Mutating a nanobody against the ribonuclease VapC

The target is the bacterial ribonuclease VapC: MNKRILVDTSIWVEYFNRPESEYAQRLAEFLEMEAVCVTGIILAELLQGAKTDAEFELLRKNLKVLPLLKESEKTWEKVGKLSFELQRKGTVIPLTDCLIAVLAQENNCQVFTLHNHFTHVPQLEII

The starting nanobody, numbered sequentially along its chain, is: QVQLQESGGGVVGPGGSLRLACAFSGRTERLRTVAWFRQTPGEERDFVAAIVWINGDTSYGDFVEGRFTITRDNAKNTVNLQMNFLKPEDTADYYCAASRVVAGVNNFKYWGQGTQVTVSS

The two are predicted to dock like this:
């Protein structure tokens, strides 16, 4: 079975703003393979970046067809634990990136991102 | 792969109506989003309307203000743009565009040649 790919906001921004870039072209390929999923926080970050009502609605309706990975109470506890353990090792990662990492772990997703932060998360496949 | 052909453009007086059609050839079962854009000379393309192919959800440019309606016709492999209460500001070349994947305004791969709409007083 093909693994799902969780694409973080950094890649989505490349896709929408620089469609000719290699990162955007790779995302387009993953979208064609129907391998891409989203999270609530990624959706929120993309929507808050819209500059007009029209752009907001276009994004919302296009993105809602993608599978959404959902948080549970246990997800949030894992996010807190991940952030706590990384801090003790000298690494500070934004809490939102910890959430993305935990959701990817819970759903056995690969993570497609521009951020090197994710290399510090154990047992996470980064592409 | 997917080819698009617009039709239905023309000249109409203010307050009039036109219906544009976008006909597809090729693999229509793989379409995700179909949209209409418009462009006046020397300006960037403006987003007019979009329809998500699989569920029929629609979105519209702010300037549309309820005057246009995008619909799909799966039997004819077409997408239509009904344009009512036309204003001189709606004068432009109208383009149909399609994507096989999730698309923002810069992510449409397939484009038609355009059809001219002129709203003259």
């Amino acid at each position: 079975m093909n693994k799902r790919i969780l694409v973080d906001t950094s890649i989505w921004v490349e896709y929408f703003n620089r469609p000719e870039s290699e990162y955007a072209q790779r995302l387009a390929e993953f979208l064609e393979m129907e391998a891409v999923c989203v999270t609530g926080i990624i959706l929120a970050e993309l929507l808050q970046g819209a500059k007009t009502d029209a752009e907001f609605e276009l994004l919302r309706k296009n993105l809602k067809v993608l599978p959404l990975l959902k948080e549970s109470e246990k997800t949030w506890e894992k996010v807190g634990k991940l952030s706590f353990e990384l801090q003790r090792k000298g690494t500070v990662i934004p809490l939102t990136d910890c959430l993305i990492a935990v959701l990817a772990q819970e759903n056995n997703c690969q993570v497609f991102t521009l951020h090197n932060h994710f290399t510090h998360v154990p047992q996470l496949e980064i592409i | 792969q997917v080819q698009l052909q617009e039709s239905g453009g023309g000249v109409v007086g203010p307050g009039g109506s036109l219906r544009l059609a976008c006909a597809f050839s090729g693999r229509t079962e793989r379409l995700r989003t179909v949209a209409w854009f418009r462009q006046t000379p020397g300006e960037e393309r403006d987003f007019v309307a979009a329809i998500v192919w699989i569920n029929g959800d629609t979105s519209y440019g702010d300037f549309v203000e309820g005057r246009f309606t995008i619909t799909r016709d799966n039997a004819k492999n077409t997408v239509n743009l009904q344009m009512n209460f036309l204003k001189p500001e709606d004068t432009a070349d109208y383009y149909c565009a399609a994507s096989r994947v999730v698309a923002g305004v810069n992510n449409f791969k397939y484009w038609g040649q355009g059809t001219q709409v002129t709203v003259s007083s």

All structures and binding effects described here, however plausible, are computed predictions and not measurements.

The first design makes V102A/N107D in the binder's CDR3. Val102 rests against target Leu31, Asn62 and Leu66, with a backbone hydrogen bond to Tyr15, while Asn107 lies against that tyrosine and bonds to its backbone. Following these mutations, the nanobody is predicted to bind far more weakly, so the starting sequence remains the parent, the best design so far. No reliable bound structure emerges. Lost nonpolar contact or the new charge could be responsible.

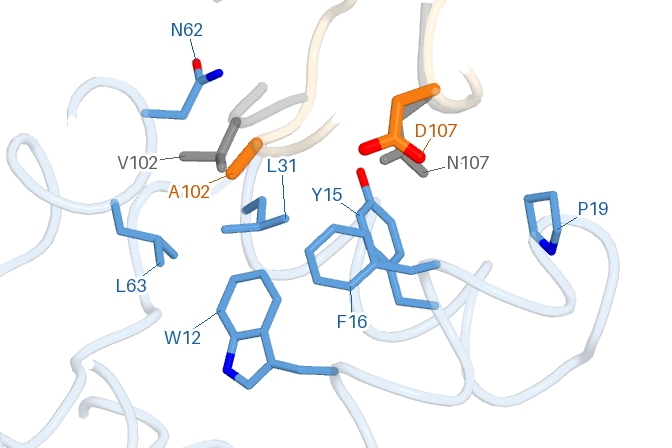
V102A/N107D near target Tyr15, Leu31 and Asn62, with old side chains gray, new ones orange and target residues blue. In every panel, a dashed line is a polar contact in that particular model; the text counts only contacts that most of the models share.

The next design is V105I/K109R, also in CDR3. Val105 only grazes target Leu58, and Lys109 has no lasting contact. Judged against the parent, the predicted effect on binding is a reduction. Ile105 reaches target Glu55 and binder Asn107 gains target Phe16, but binder Asn106 loses target Pro19. The loop may shift unfavorably, though neither mutation can be singled out.

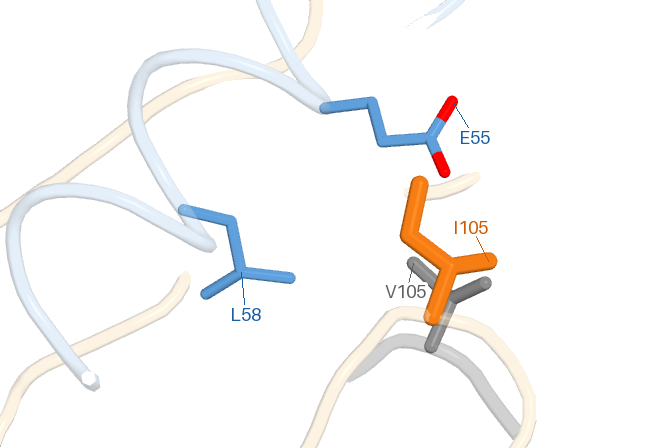
V105I beside target Glu55 and Leu58.

In N55L/V101H, the binder gives up Asn55 in CDR2, which brushes target Lys64 and Val65, and Val101 in CDR3, which sits against target Leu31 and Glu32. Predicted binding suffers greatly, and the complex cannot be modelled with confidence. Histidine may fit poorly against that helix, but the leucine could also contribute.

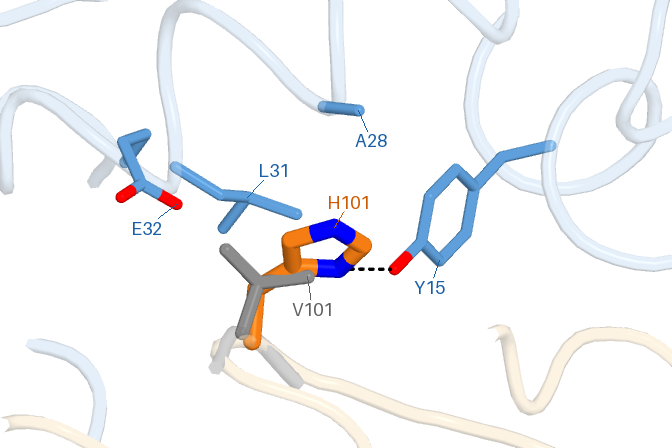
V101H with target Ala28, Leu31 and Glu32.

R100K/A103H alters two CDR3 residues: Arg100 forms a salt bridge with target Glu32, and Ala103 makes a backbone hydrogen bond to target Asn62. With both mutations, the nanobody is expected to bind much more weakly. It finds no dependable placement. Perhaps lysine cannot reproduce arginine's geometry, or histidine crowds the backbone bond.

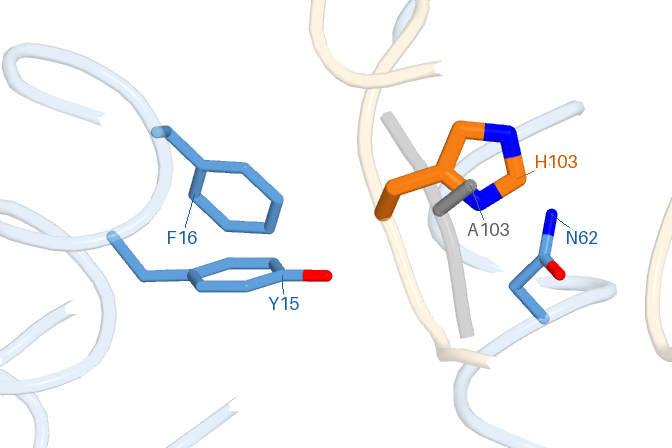
A103H with target Tyr15, Phe16 and Asn62.

G104I adds a branched side chain to a CDR3 glycine that lightly contacts target Phe16 and Leu58. The computed effect is a large reduction in binding, with no trustworthy complex to inspect. Glycine takes little room and permits unusual backbone angles, and the loop may need either property.

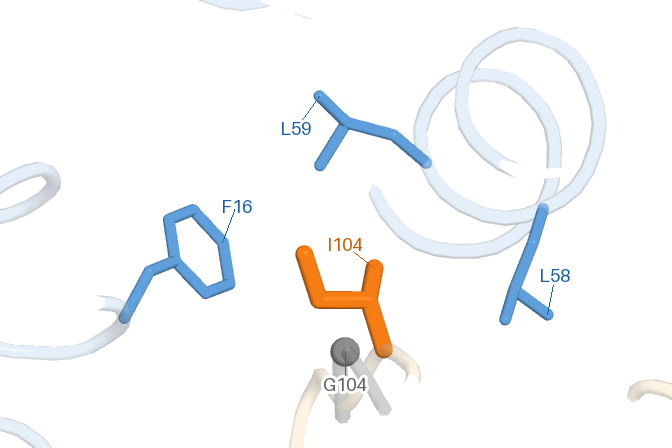
G104I near target Phe16, Leu58 and Leu59.

V105D puts a carboxylate where binder Val105 skims target Leu58. Modelled binding suffers severely, and the bound arrangement is uncertain. A negative charge is plausibly unwelcome between that leucine and the target's nearby Glu55.

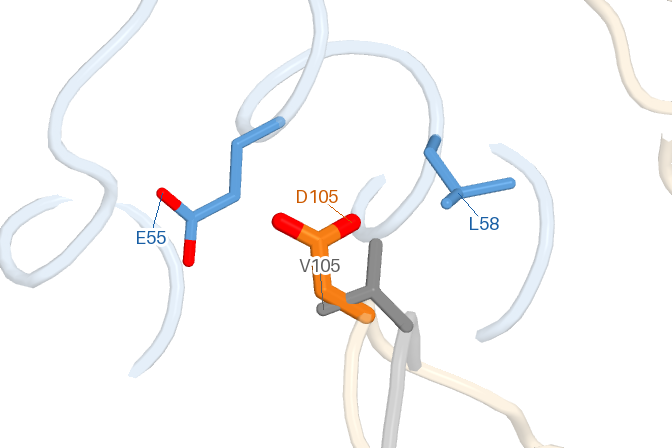
V105D beside target Glu55 and Leu58.

V102F enlarges the binder valine that touches target Leu31, Asn62 and Leu66. Following this mutation, the nanobody is predicted to bind more weakly. Phe102 keeps the backbone bond to target Tyr15 and contacts Trp12, Phe16, Leu31, Leu59, Asn62 and Leu63, but not Leu66. Wider contact need not mean a better fit, and the ring may be too bulky for this largely hydrophobic site.

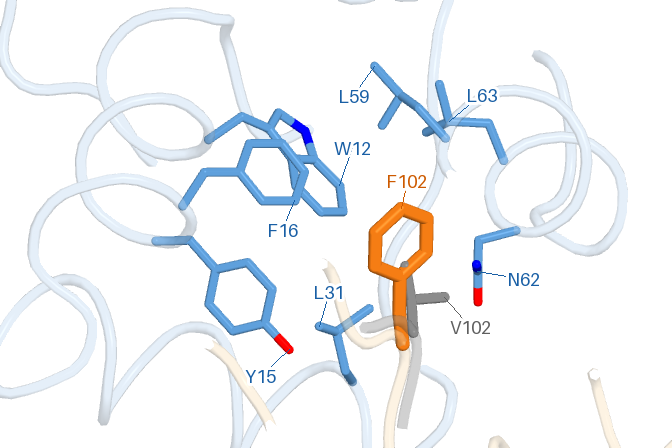
V102F among target Trp12, Phe16, Leu31 and Leu63.

N107F replaces the binder asparagine that lies against target Tyr15 and hydrogen bonds to its backbone. Relative to the parent, the predicted effect is a steep drop in binding. Phe107 touches target Tyr15 and Pro19, and binder Val101 gains Ala28, but the ring cannot supply the hydrogen bond. Binder Asn106 and Asp62 also lose their bonds to the backbones of target Phe16 and Ala54, and binder Phe47 leaves Leu58. The amide seems to help seat the whole nanobody.

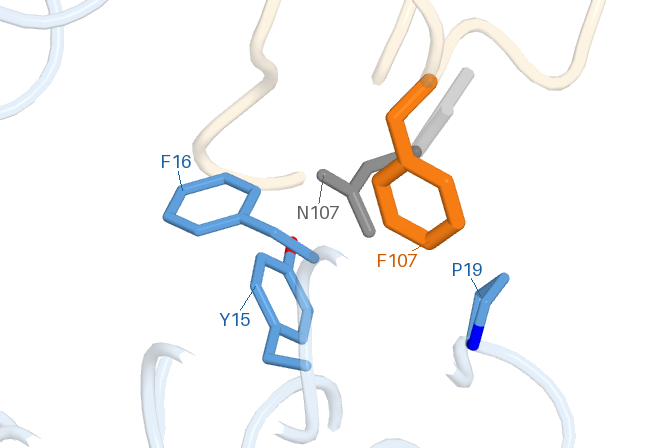
N107F with target Tyr15, Phe16 and Pro19.

T33N changes the CDR1 threonine that hydrogen bonds to target Asn62. Predicted binding improves, and this design becomes the parent. Asn33 bonds to the same partner, so the contacts alone do not explain the gain, though the longer amide might offer better geometry.

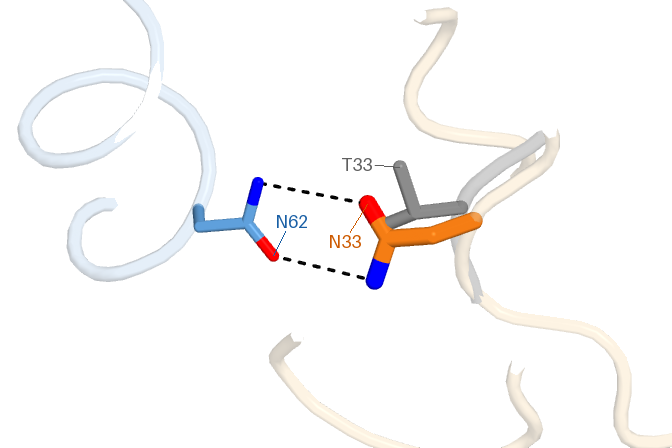
T33N beside target Asn62.

V34I/V52I lengthens two binder valines. Val34 in CDR1 makes no persistent contact, while Val52 in CDR2 leans on target Lys61. After these mutations, the nanobody is expected to bind more strongly, and both are carried forward. Ile52 now spans target Lys61 and Asn62, and Ile34 stays out of contact. Fuller packing against the helix is a likely reason, although Ile34 could help from within the fold.

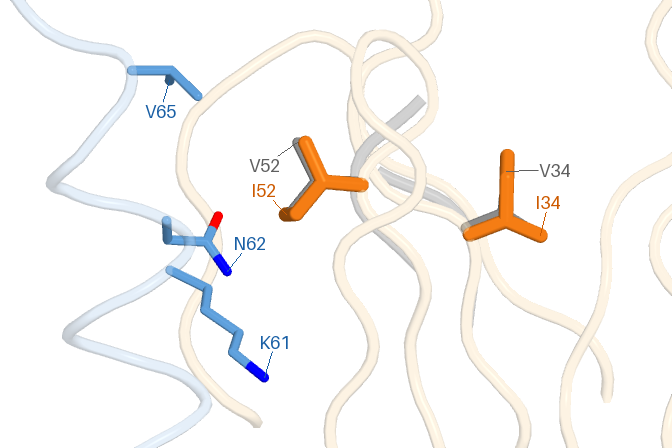
V34I/V52I with target Lys61, Asn62 and Val65.

S59E places an acid where the CDR2 serine rests against target Glu57. Against the parent, the computed effect is a large loss of binding. Glu59 touches target Leu58 and forms a salt bridge with Lys61, but lies close to the negative Glu57. Binder Arg32 also loses its salt bridge to target Glu34, and Ile52 its contact with Asn62. Repulsion and these losses probably outweigh the new ion pair.

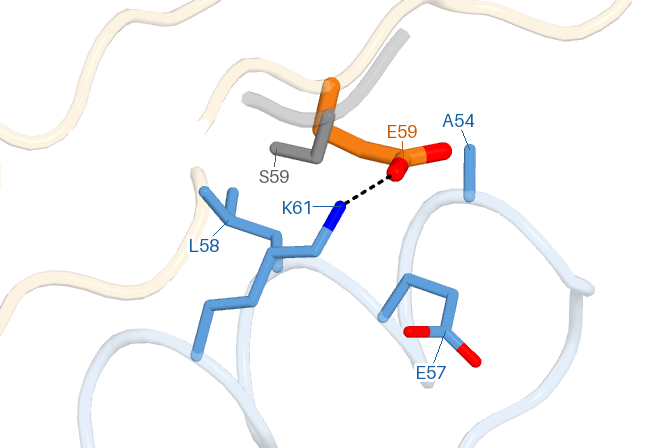
S59E near target Glu57, Leu58 and Lys61.

V102Y replaces binder Val102, which in the current parent nestles among target Trp12, Phe16, Leu31, Asn62 and Leu66. Predicted binding suffers greatly. Tyr102 retains the backbone bond to target Tyr15 and adds packing with Tyr15 and Leu63, but loses Leu66. As with phenylalanine, size is a likely problem, and burying a hydroxyl may add to the cost.

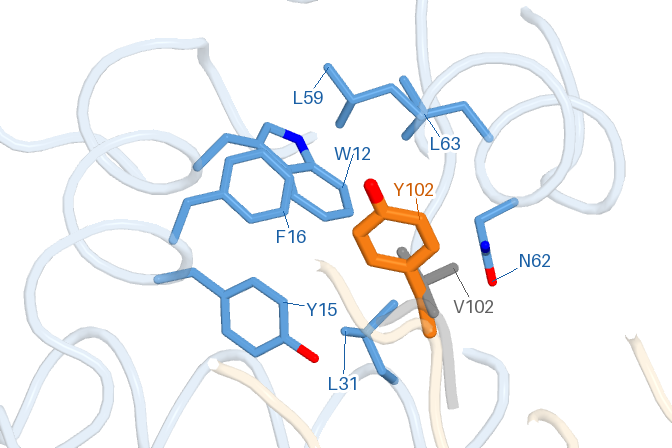
V102Y among target Trp12, Tyr15, Phe16 and Leu63.

R32L removes the CDR1 arginine that pairs with target Glu34. Following this mutation, the nanobody is predicted to bind more strongly, making it the new parent. Leu32 settles against target Val65, while binder Val102 loses touch with Leu31. An exposed salt bridge often contributes little because water competes for both charges, so a nonpolar contact may be worth more here.

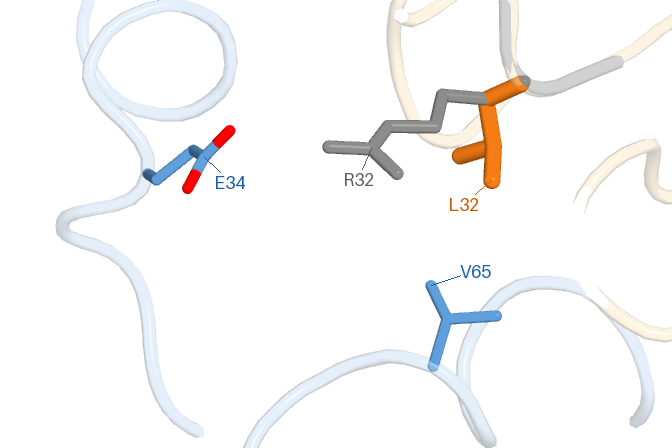
R32L with target Glu34 and Val65.

I52E introduces a charge where binder Ile52 lies across target Lys61 and Asn62. The modelled effect is a large reduction in binding from the parent. Glu52 hydrogen bonds to the backbone of Asn62, but the packing disappears, and binder Ser59 parts from target Glu57. The bond probably cannot repay the lost contact and the cost of stripping water from a carboxylate.

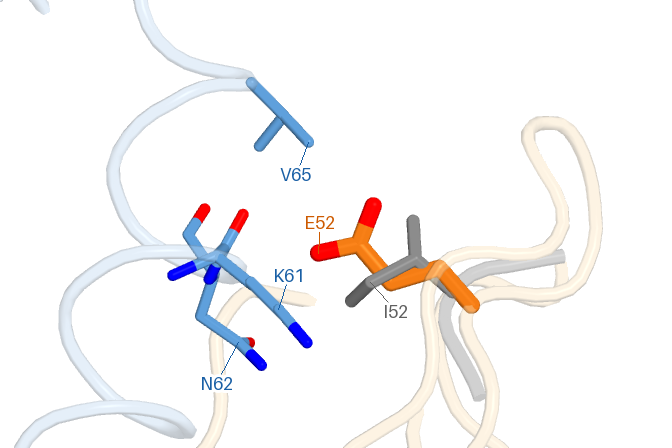
I52E near target Lys61, Asn62 and Val65.

A50Y/N107W brings in two aromatic rings. Ala50 in CDR2 just reaches target Leu58, and binder Asn107 holds target Tyr15 through packing and a hydrogen bond. Predicted binding suffers heavily, and the parent is kept. Tyr50 meets target Leu58 and Trp107 meets Tyr15 and Pro19, but the bond to Tyr15 is gone. Binder Asn106 and Asp62 lose their bonds to the target backbone, and Ser59 loses Glu57. The resemblance to N107F suggests a role for the tryptophan, though its effect is not isolated.

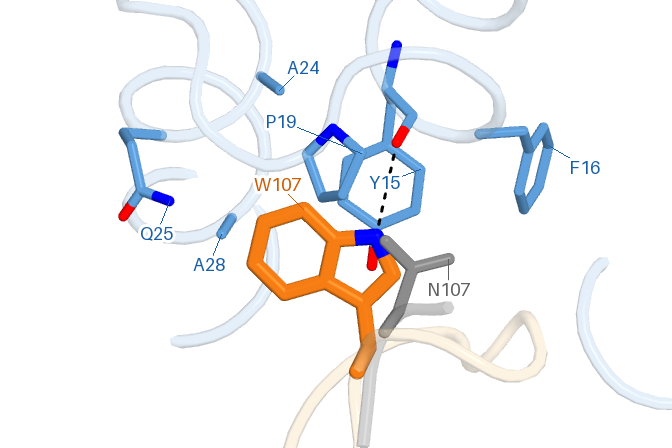
N107W with target Tyr15, Phe16 and Pro19.

The best design overall carries R32L/T33N/V34I/V52I and is predicted to bind far better than the start, with a confidently modelled interface: QVQLQESGGGVVGPGGSLRLACAFSGRTERLLNIAWFRQTPGEERDFVAAIIWINGDTSYGDFVEGRFTITRDNAKNTVNLQMNFLKPEDTADYYCAASRVVAGVNNFKYWGQGTQVTVSS

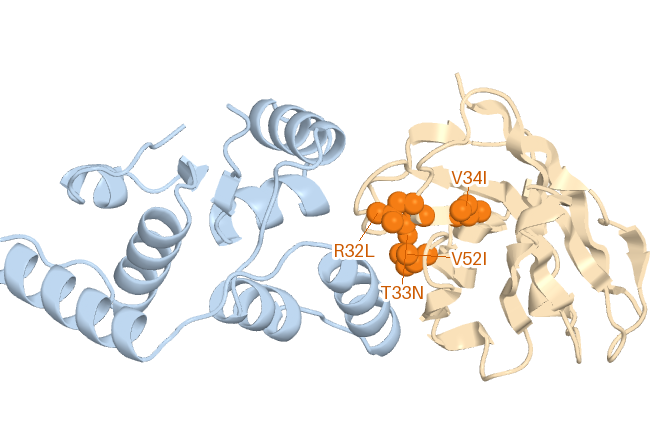
The final complex, with the target pale blue, the binder pale orange and the mutated side chains as orange spheres.

Against this target, the predictions favor keeping CDR3 as it began. Binder Arg100 pairs with target Glu32, Val101 covers Leu31 and Glu32, and Ala103 bonds through its backbone to Asn62. At binder position 102, a compact valine suits the site around target Trp12 and Phe16 better than an aromatic ring. Binder Asn106 and Asn107 supply amides for the backbone of target Phe16 and Tyr15, and Gly104 and Val105 are best retained.

The predicted gains lie in CDR1 and CDR2: leucine at 32 against target Val65, asparagine at 33 for Asn62, and isoleucine at 52, introduced together with Ile34, across Lys61 and Asn62. Around them, binder Arg30 and Asp57 form salt bridges with target Glu34 and Lys64, while Phe47, Thr58, Ser59 and Asp62 line the target helix from Ala54 to Lys61. The predictions disfavor acids at binder positions 52, 59 and 105, bulk at 102 and 104, and rings at 107 that trade a hydrogen bond for extra contact.